# Reading an antibody's interface with AcpK

An arginine sits on a helix of AcpK, an acyl carrier protein of polyketide biosynthesis from Actinomycetes. In the starting model, an antibody Fv meets it with an aromatic ring, a salt bridge and backbone hydrogen bonds. Every structure here is a computer model, and every effect on binding is predicted from such models rather than measured.

Target sequence: MNEAEIFALIRAQLIEIVPEAADVEITLDHSMRDLGANSIDRMDVVITVQDELGIKVPNAELTRANDLRSLVELFSAHASAHA

Starting design: VH: QVQLVQSGAEVKKPGASVKVSCKASGYTFTKYFINWVRQATGQGLEWMGWISPLVGRTGYAQKFQGRVTMTRNTSISTAYMELSSLRSEDTAVYYCARDGKRELSTQLAYWGQGTTVTVSS VL: QSVLTQPPSVSAAPGQKVTISCSGSSSNIGLGLVSWYQQLPGTAPKLLIYDNNERPSGIPDRFSGSKSGTSATLGITGLQTGDEADYYCGTDEYSPTDDMVFGGGTKLTVL

Predicted structure:
Amino acid sequence: MNEAEIFALIRAQLIEIVPEAADVEITLDHSMRDLGANSIDRMDVVITVQDELGIKVPNAELTRANDLRSLVELFSAHASAHA
Amino acid sequence: QVQLVQSGAEVKKPGASVKVSCKASGYTFTKYFINWVRQATGQGLEWMGWISPLVGRTGYAQKFQGRVTMTRNTSISTAYMELSSLRSEDTAVYYCARDGKRELSTQLAYWGQGTTVTVSS
Amino acid sequence: QSVLTQPPSVSAAPGQKVTISCSGSSSNIGLGLVSWYQQLPGTAPKLLIYDNNERPSGIPDRFSGSKSGTSATLGITGLQTGDEADYYCGTDEYSPTDDMVFGGGTKLTVL
Repeated sequence: MNEAEIFALIRAQLIEIVPEAADVEITLDHSMRDLGANSIDRMDVVITVQDELGIKVPNAELTRANDLRSLVELFSAHASAHA
Repeated sequence: QVQLVQSGAEVKKPGASVKVSCKASGYTFTKYFINWVRQATGQGLEWMGWISPLVGRTGYAQKFQGRVTMTRNTSISTAYMELSSLRSEDTAVYYCARDGKRELSTQLAYWGQGTTVTVSS
Repeated sequence: QSVLTQPPSVSAAPGQKVTISCSGSSSNIGLGLVSWYQQLPGTAPKLLIYDNNERPSGIPDRFSGSKSGTSATLGITGLQTGDEADYYCGTDEYSPTDDMVFGGGTKLTVL
């Protein structure tokens, strides 16, 4: 799955969990926090996307993510390593 | 320089409401959450809630649900916290604090100077 | 009622070392990252430690943090009288009702 497909997956899961996020054109420079996701919402998105991708990202790497771009890059790297 | 400047001290009667402002500068206001934390005299820090300035979505601590409203005006980079049905137990210093830019953790690196709210009959 | 438990006070002489504990649960400290805040008398809190063990720029390395299981610890070595303050742990609470929780605070006295 390429980065654009991973971004689309994250965006879809974020909107599912936080419907109000659909009121903004979501970009890679946004964070889930910028889009109004609380801590449980953000964890739910991350867990769900990892499950969909069949990956497990170490928490130490996840904590360094600052925005959707860094999440996409992180998930893409782990998805590629599993392939 | 990141700065959060809050409105001045308030004295209120029980049953009234108070609205505290927090004007942000030195960064892009819509990029970071604003949290509100209060502290009664001689007591600990008590988290009240957050607001996303970009979307306007809020999350409130259960203790304050139904009495607190957090809003913002992005054109003047200002966040607001309004607490209604005030009681003497609401006497405290109220802080705004900017959340860090982290997806899975909260860190409050920048704090306003605090606003003293006194509720007395 | 603090979700996170800290001792109410600790004390030690200048130059000594202290530790301040913060006890939580699997739904907060166990999953999340711990921050520590220093509040000097009459001032707003200041971020002292983040991400369990990282120091913001300007915080000396005699302040350290660690996390094990559902507990966190702030360590302060080479105590100075200027370290007299209240210290609070904080972390995310992964529940539907609250996003962030603080410990009850620990008053450090330097004797």

That arginine is R33. Target residues carry no prefix, while H: and L: mark the binder's heavy and light chains, each numbered sequentially. Every round makes a substitution in the working design, the best variant so far.

## Round 1: H:R57V

What would you expect H:R57V to do to binding strength?

Prediction: Probably strengthen it.

In CDR-H2, the arginine touches V18, hydrogen-bonds to the G36 backbone and forms a salt bridge with D41. Valine gives up the polar links and rests against V18, E20 and G36. Elsewhere, H:K31 pairs with D34 and H:W50 reaches A37. A compact nonpolar group may fit this patch more easily than a long charged one. H:V57 joins the working design.

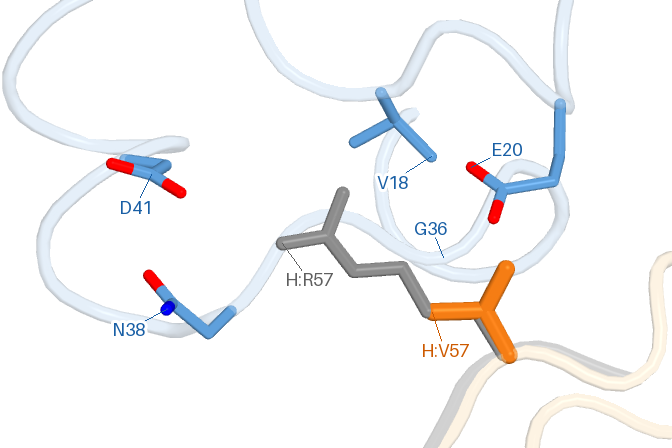
H:R57V beside V18, E20, G36, N38 and D41, with the old side chain gray, the new one orange and target residues blue. Each close-up shows one of several predicted models, with close polar atoms joined by dashes; the text follows the consensus of the predictions, so the two can differ.

## Round 2: H:E103Y

How would you rate H:E103Y for binding?

Prediction: Harmful, most likely.

This CDR-H3 glutamate nestles among S31, M32, A65, N66, D67 and L71. Its side chain hydrogen-bonds to the M32 backbone, and its own backbone bonds to R42 and A65. Tyrosine trades all that for contact with R64 and a backbone bond to R33, suggesting that the ring is a poor stand-in for the carboxylate. Glutamate stays.

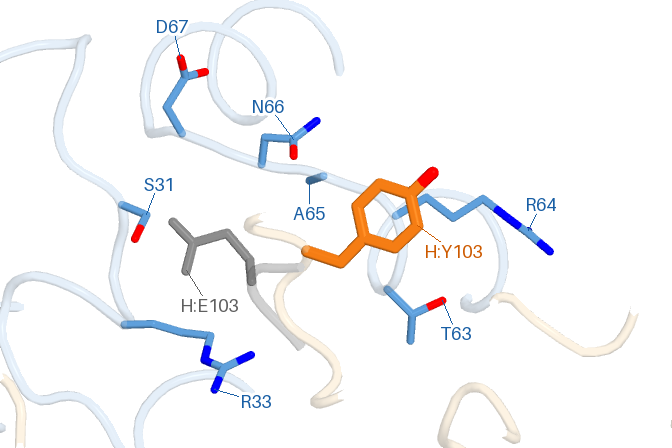
H:E103Y with S31, R33, R64, A65 and N66.

## Round 3: H:E103S

Is the H:E103S variant an upgrade or a downgrade?

Prediction: Neither; a sideways move.

Serine only grazes R33, T63, A65 and N66, leaving glutamate's network behind. New backbone hydrogen bonds, from H:L104 to R42 and from L:D51 to R64, may offset the loss in this model. The working design is unchanged.

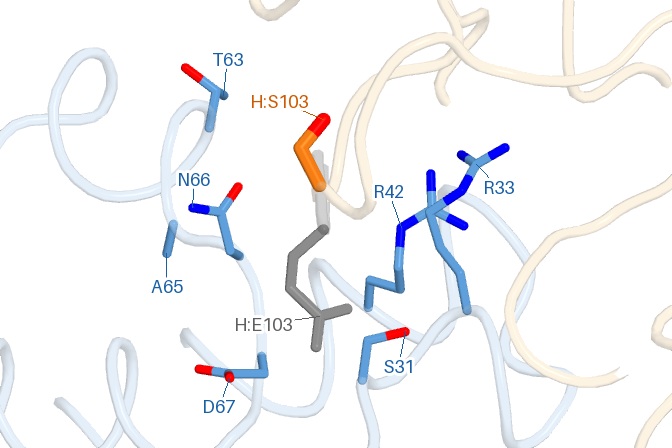
H:E103S with R33, R42, T63, A65 and N66.

## Round 4: H:K101P

Does H:K101P loosen the binder's hold on the target?

Prediction: No, the hold is expected to become firmer.

Lysine and proline both lie against N66, so the contacts do not explain the gain. Proline restricts the backbone and might steady CDR-H3 in its bound shape. H:P101 is carried forward alongside H:V57.

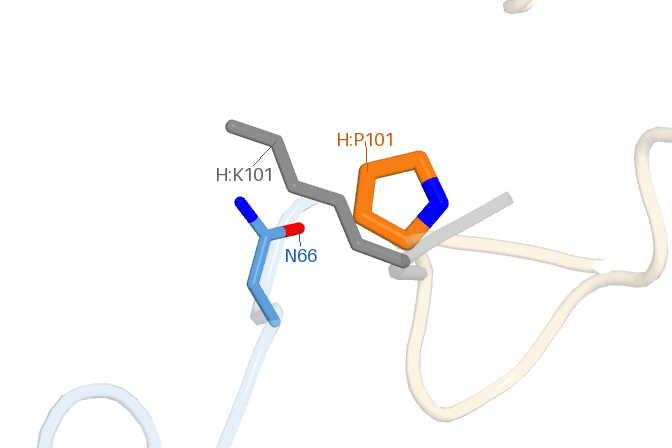
H:K101P beside N66.

## Round 5: H:E103G

What, if anything, should H:E103G do to binding strength?

Prediction: Probably weaken it.

Glutamate now hydrogen-bonds to the backbones of both M32 and R33. Glycine has no side chain to make those bonds or fill the pocket, and offers only its own backbone to R33. H:L104 gains backbone bonds to R33 and R42, apparently too little compensation. The substitution is dropped.

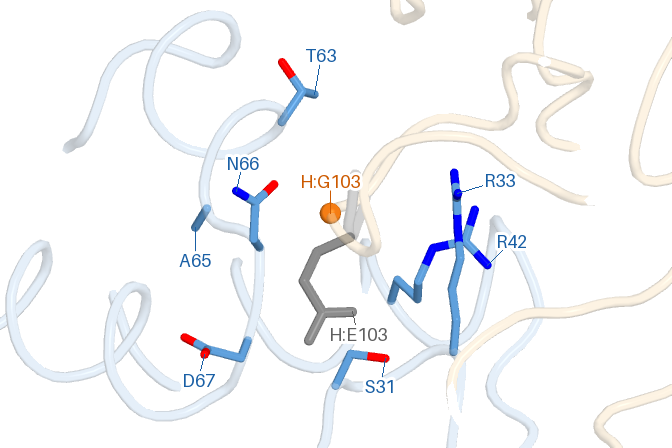
H:E103G with S31, R33, R42, A65 and N66.

## Round 6: H:R102E

How does H:R102E rate as a change to binding?

Prediction: Neutral, most likely.

This CDR-H3 arginine leans on R64 and hydrogen-bonds to its backbone and to N66, at the price of bringing like charges together. Glutamate keeps only the backbone bond to R33. Relief from repulsion may roughly cancel the lost contacts, and H:R102 remains.

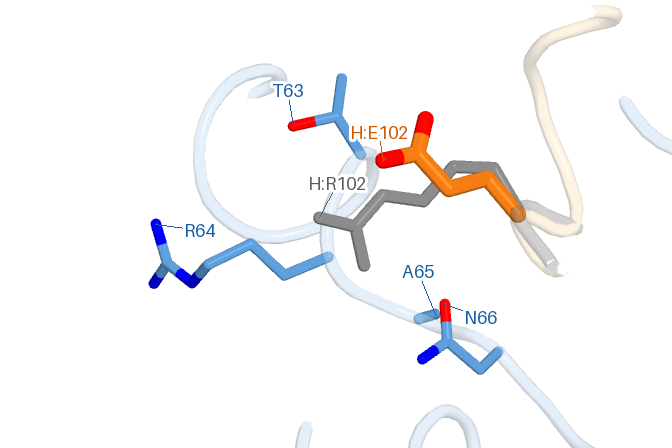
H:R102E near T63, R64, A65 and N66.

## Round 7: H:E103R

For binding, is H:E103R a step up or a step down?

Prediction: A step down.

Arginine finds different partners, forming a salt bridge with D34 and a hydrogen bond to the D29 backbone. It abandons glutamate's contacts with M32, A65 and L71, and the new charge pair does not seem to repay that. The working design keeps glutamate.

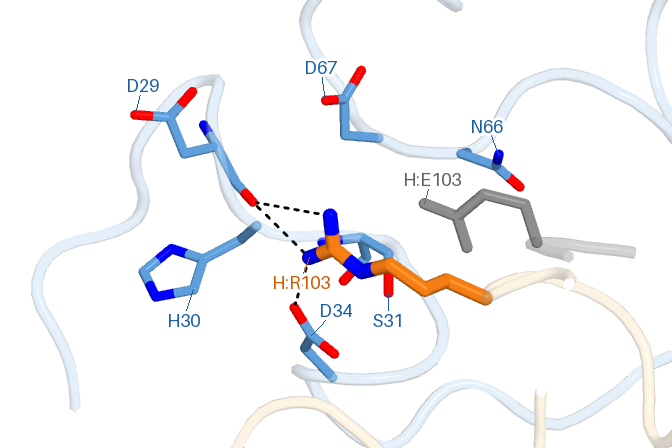
H:E103R near D29, S31, D34 and N66, with the old binder laid onto the new pose.

## Round 8: L:Y94W

Does L:Y94W reduce the binder's grip?

Prediction: No, the modelled grip is about the same.

Either aromatic side chain in CDR-L3 covers S39 and M43. The larger tryptophan finds no new partner, while L:D92 loses its hydrogen bond to S39. Tyrosine appears sufficient for this surface and is retained.

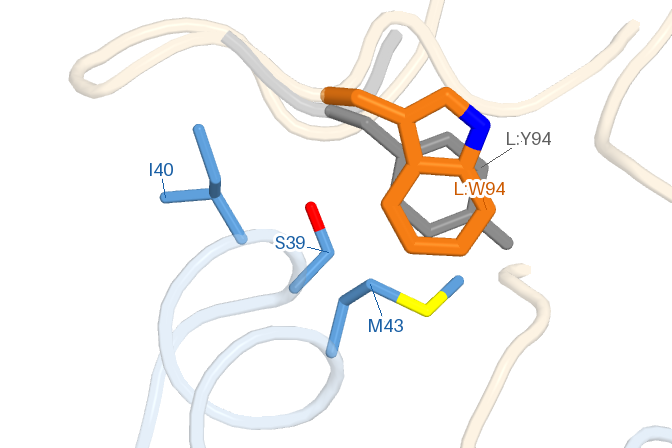
L:Y94W beside S39, I40 and M43.

## Round 9: L:P96D

What effect on binding would you expect from L:P96D?

Prediction: Probably none.

This CDR-L3 position only brushes I40, whether it holds proline or aspartate, so the added charge has no evident partner. A salt bridge appears elsewhere, between L:E54 and R64, without a net benefit. Proline stays.

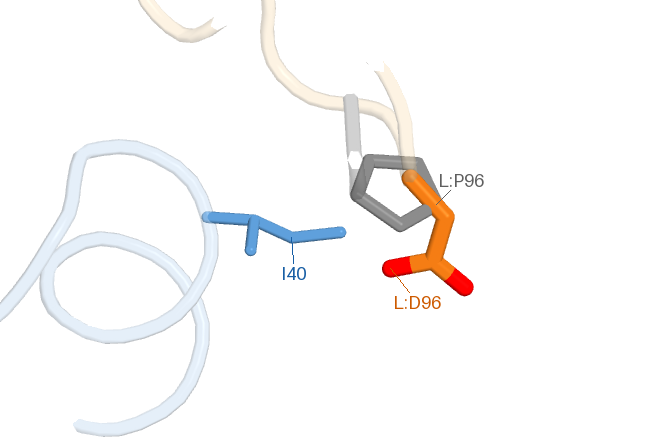
L:P96D near I40.

## Round 10: H:S52F

How would you judge the effect of H:S52F on binding?

Prediction: Very harmful, most likely.

The small CDR-H2 serine hydrogen-bonds to the D34 backbone. With phenylalanine, the binder cannot be placed reliably on the target, so there are no new contacts to interpret. Losing the hydroxyl and crowding a close approach are both plausible causes. Serine is kept.

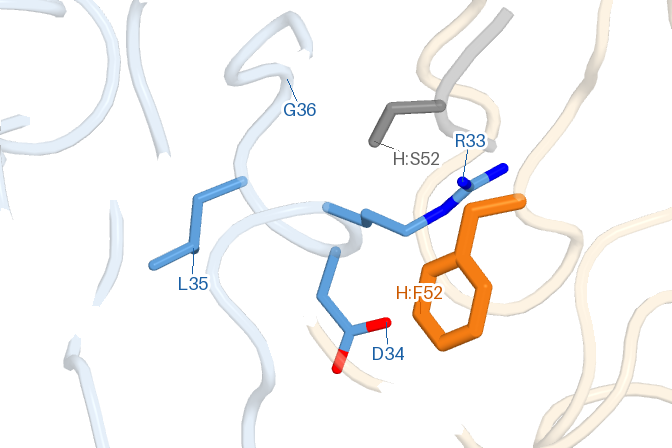
H:S52F with R33, D34, L35 and G36.

## Round 11: H:E103S

With H:P101 now present, is H:E103S an upgrade or a downgrade?

Prediction: A large downgrade.

Serine preserves the backbone bonds to R42 and A65 but loses glutamate's packing and its side-chain bonds to M32 and R33. The same substitution is neutral in round 3, where position H:101 holds lysine. Perhaps the proline-containing loop is less able to compensate, a reminder that an outcome belongs to its background. Glutamate remains.

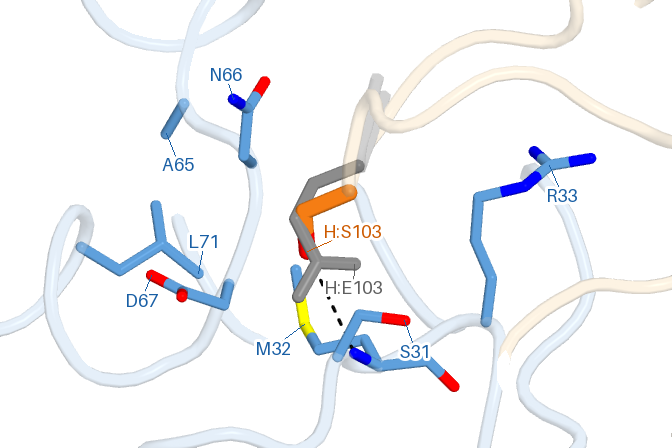
H:E103S among S31, M32, R33, A65 and L71.

## Round 12: H:L104V

Does H:L104V weaken the hold on AcpK?

Prediction: Yes, the computed hold is much weaker.

From CDR-H3, leucine spans R42, V46 and L62. Valine, a carbon shorter, reaches only L62, and H:R102 also loses contact with R64. Both side chains are hydrophobic, so reach and shape probably make the difference. Leucine stays.

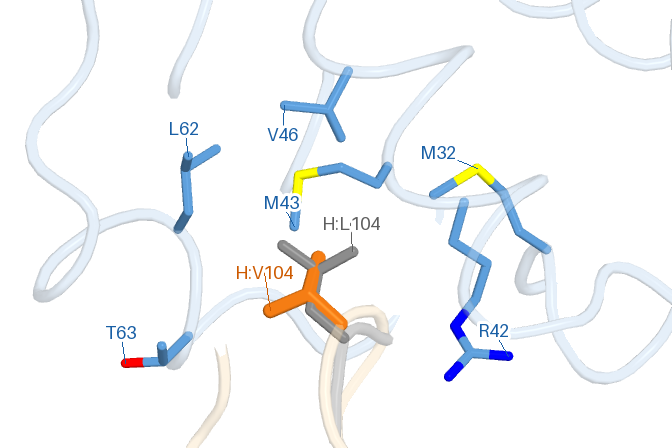
H:L104V with R42, M43, V46 and L62.

## Round 13: H:E103Y

What would H:E103Y do to binding in the present working design?

Prediction: Probably weaken it greatly.

Unlike in round 2, tyrosine settles among S31, M32, A65, N66 and L71. It still lacks glutamate's hydrogen bonds to the M32, R33 and A65 backbones, and H:L104 slips off V46. Filling the space seems insufficient without matching its polar groups. The variant is set aside.

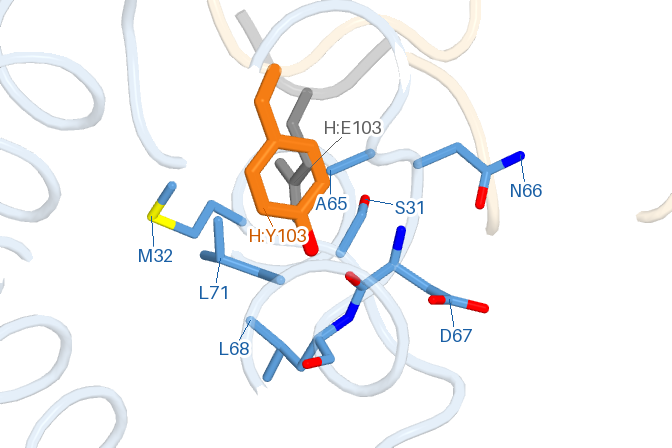
H:E103Y among S31, M32, A65, N66 and L71.

## Round 14: L:L33S

What rating would you give L:L33S for binding?

Prediction: Most likely neutral.

The CDR-L1 leucine rests on T63, which serine scarcely reaches. Nothing else shifts, suggesting that this contact contributes little. The working design keeps leucine.

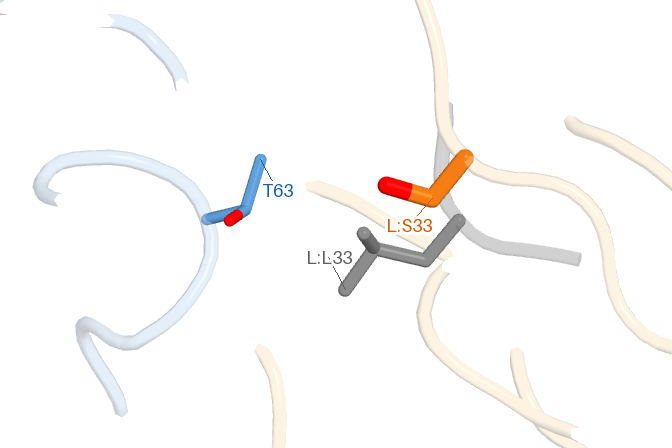
L:L33S beside T63.

## Round 15: H:L54H

Does H:L54H move binding up or down?

Prediction: A long way down.

Leucine in CDR-H2 lies against D34. Histidine keeps that contact and adds H30 on the target, but L:D92 loses its bond to S39 and L:D99 parts from N38. The polar ring may suit this spot less well, though the contacts hardly explain so large a drop. Leucine is retained.

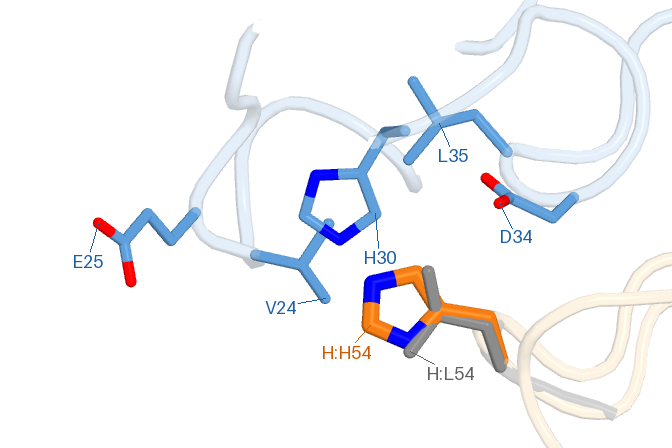
H:L54H with target residues V24, E25, H30, D34 and L35.

## Round 16: H:E103T

Does H:E103T lessen how well the binder holds on?

Prediction: Yes, the hold is expected to weaken.

Threonine keeps the backbone bonds to R42 and A65 and still touches M32, A65, N66 and L71. Its hydroxyl does not reproduce glutamate's bonds to the M32 and R33 backbones, presumably for lack of reach. It is not adopted.

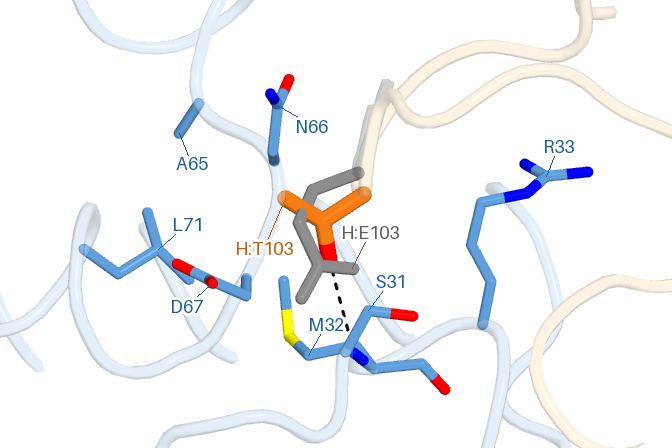
H:E103T among M32, R33, A65, N66 and L71.

## Round 17: H:E103I

What do you expect H:E103I to do to binding strength?

Prediction: Probably reduce it.

Isoleucine fits against M32, A65, D67 and L71, with the backbone bonds to R42 and A65 intact. A hydrocarbon side chain cannot accept glutamate's hydrogen bonds, however, and L:D92 and L:D99 lose theirs to S39. Either loss could contribute. Glutamate stays.

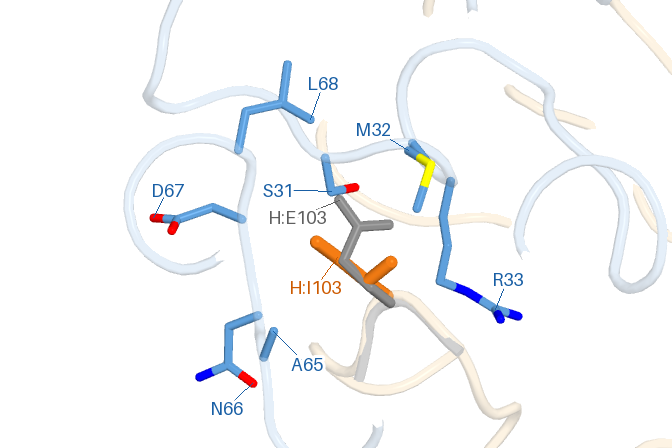
H:E103I among M32, R33, A65 and D67.

## Round 18: H:F33T

How would you rate H:F33T as a change to binding?

Prediction: Beneficial, most likely.

In CDR-H1, phenylalanine and threonine both sit against the target's R33, so the contacts leave the gain unexplained. A smaller, polar neighbour may better accommodate an arginine that also engages CDR-H3. H:T33 enters the working design.

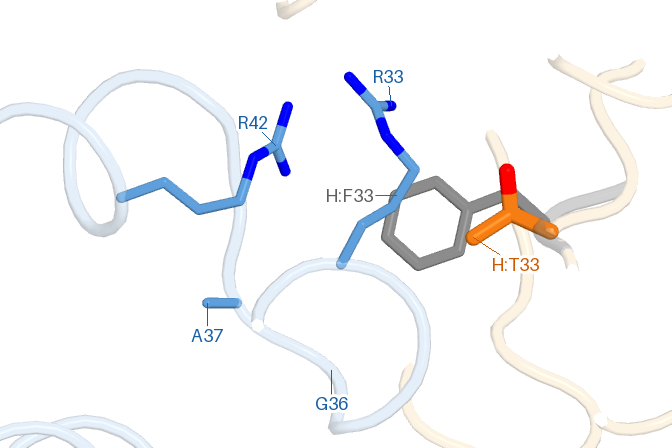
H:F33T with R33, G36, A37 and R42.

## The resulting design

The best design of the series is H:R57V + H:K101P + H:F33T. It is predicted to bind far better than the start, and its interface is modelled with confidence.

Final sequence: VH: QVQLVQSGAEVKKPGASVKVSCKASGYTFTKYTINWVRQATGQGLEWMGWISPLVGVTGYAQKFQGRVTMTRNTSISTAYMELSSLRSEDTAVYYCARDGPRELSTQLAYWGQGTTVTVSS VL: QSVLTQPPSVSAAPGQKVTISCSGSSSNIGLGLVSWYQQLPGTAPKLLIYDNNERPSGIPDRFSGSKSGTSATLGITGLQTGDEADYYCGTDEYSPTDDMVFGGGTKLTVL

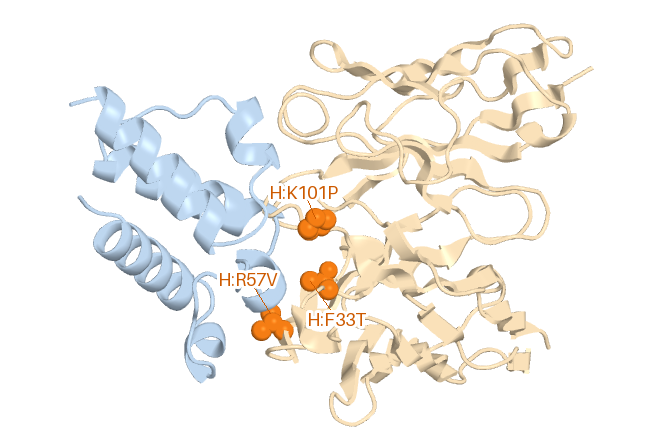
The whole final complex, with the target pale blue, the binder pale orange and side chains that differ from the start as orange spheres.

## What AcpK wants from a binder

The predictions favor an interface carried by CDR-H3 and CDR-H2. Glutamate at H:103 combines packing between M32, A65 and L71 with hydrogen bonding to the target backbone, and no replacement tried improves on it. Leucine at H:104 supplies the reach to span R42, V46 and L62, and proline is preferred over lysine at H:101.

In CDR-H2, the models favor a small hydrogen-bonding serine at H:52, leucine at H:54 and compact valine at H:57. Around R33, they prefer threonine to phenylalanine at H:33, with H:D99 providing a salt bridge whose importance is untested. H:102, L:33, L:94 and L:96 each tolerate the substitution tried, without gain.

The predictions argue against a bulky ring at H:52, histidine at H:54 and shortening H:104 to valine. They also discourage trading the H:103 carboxylate for a small, hydrophobic, aromatic or positive side chain, particularly with H:P101 in place.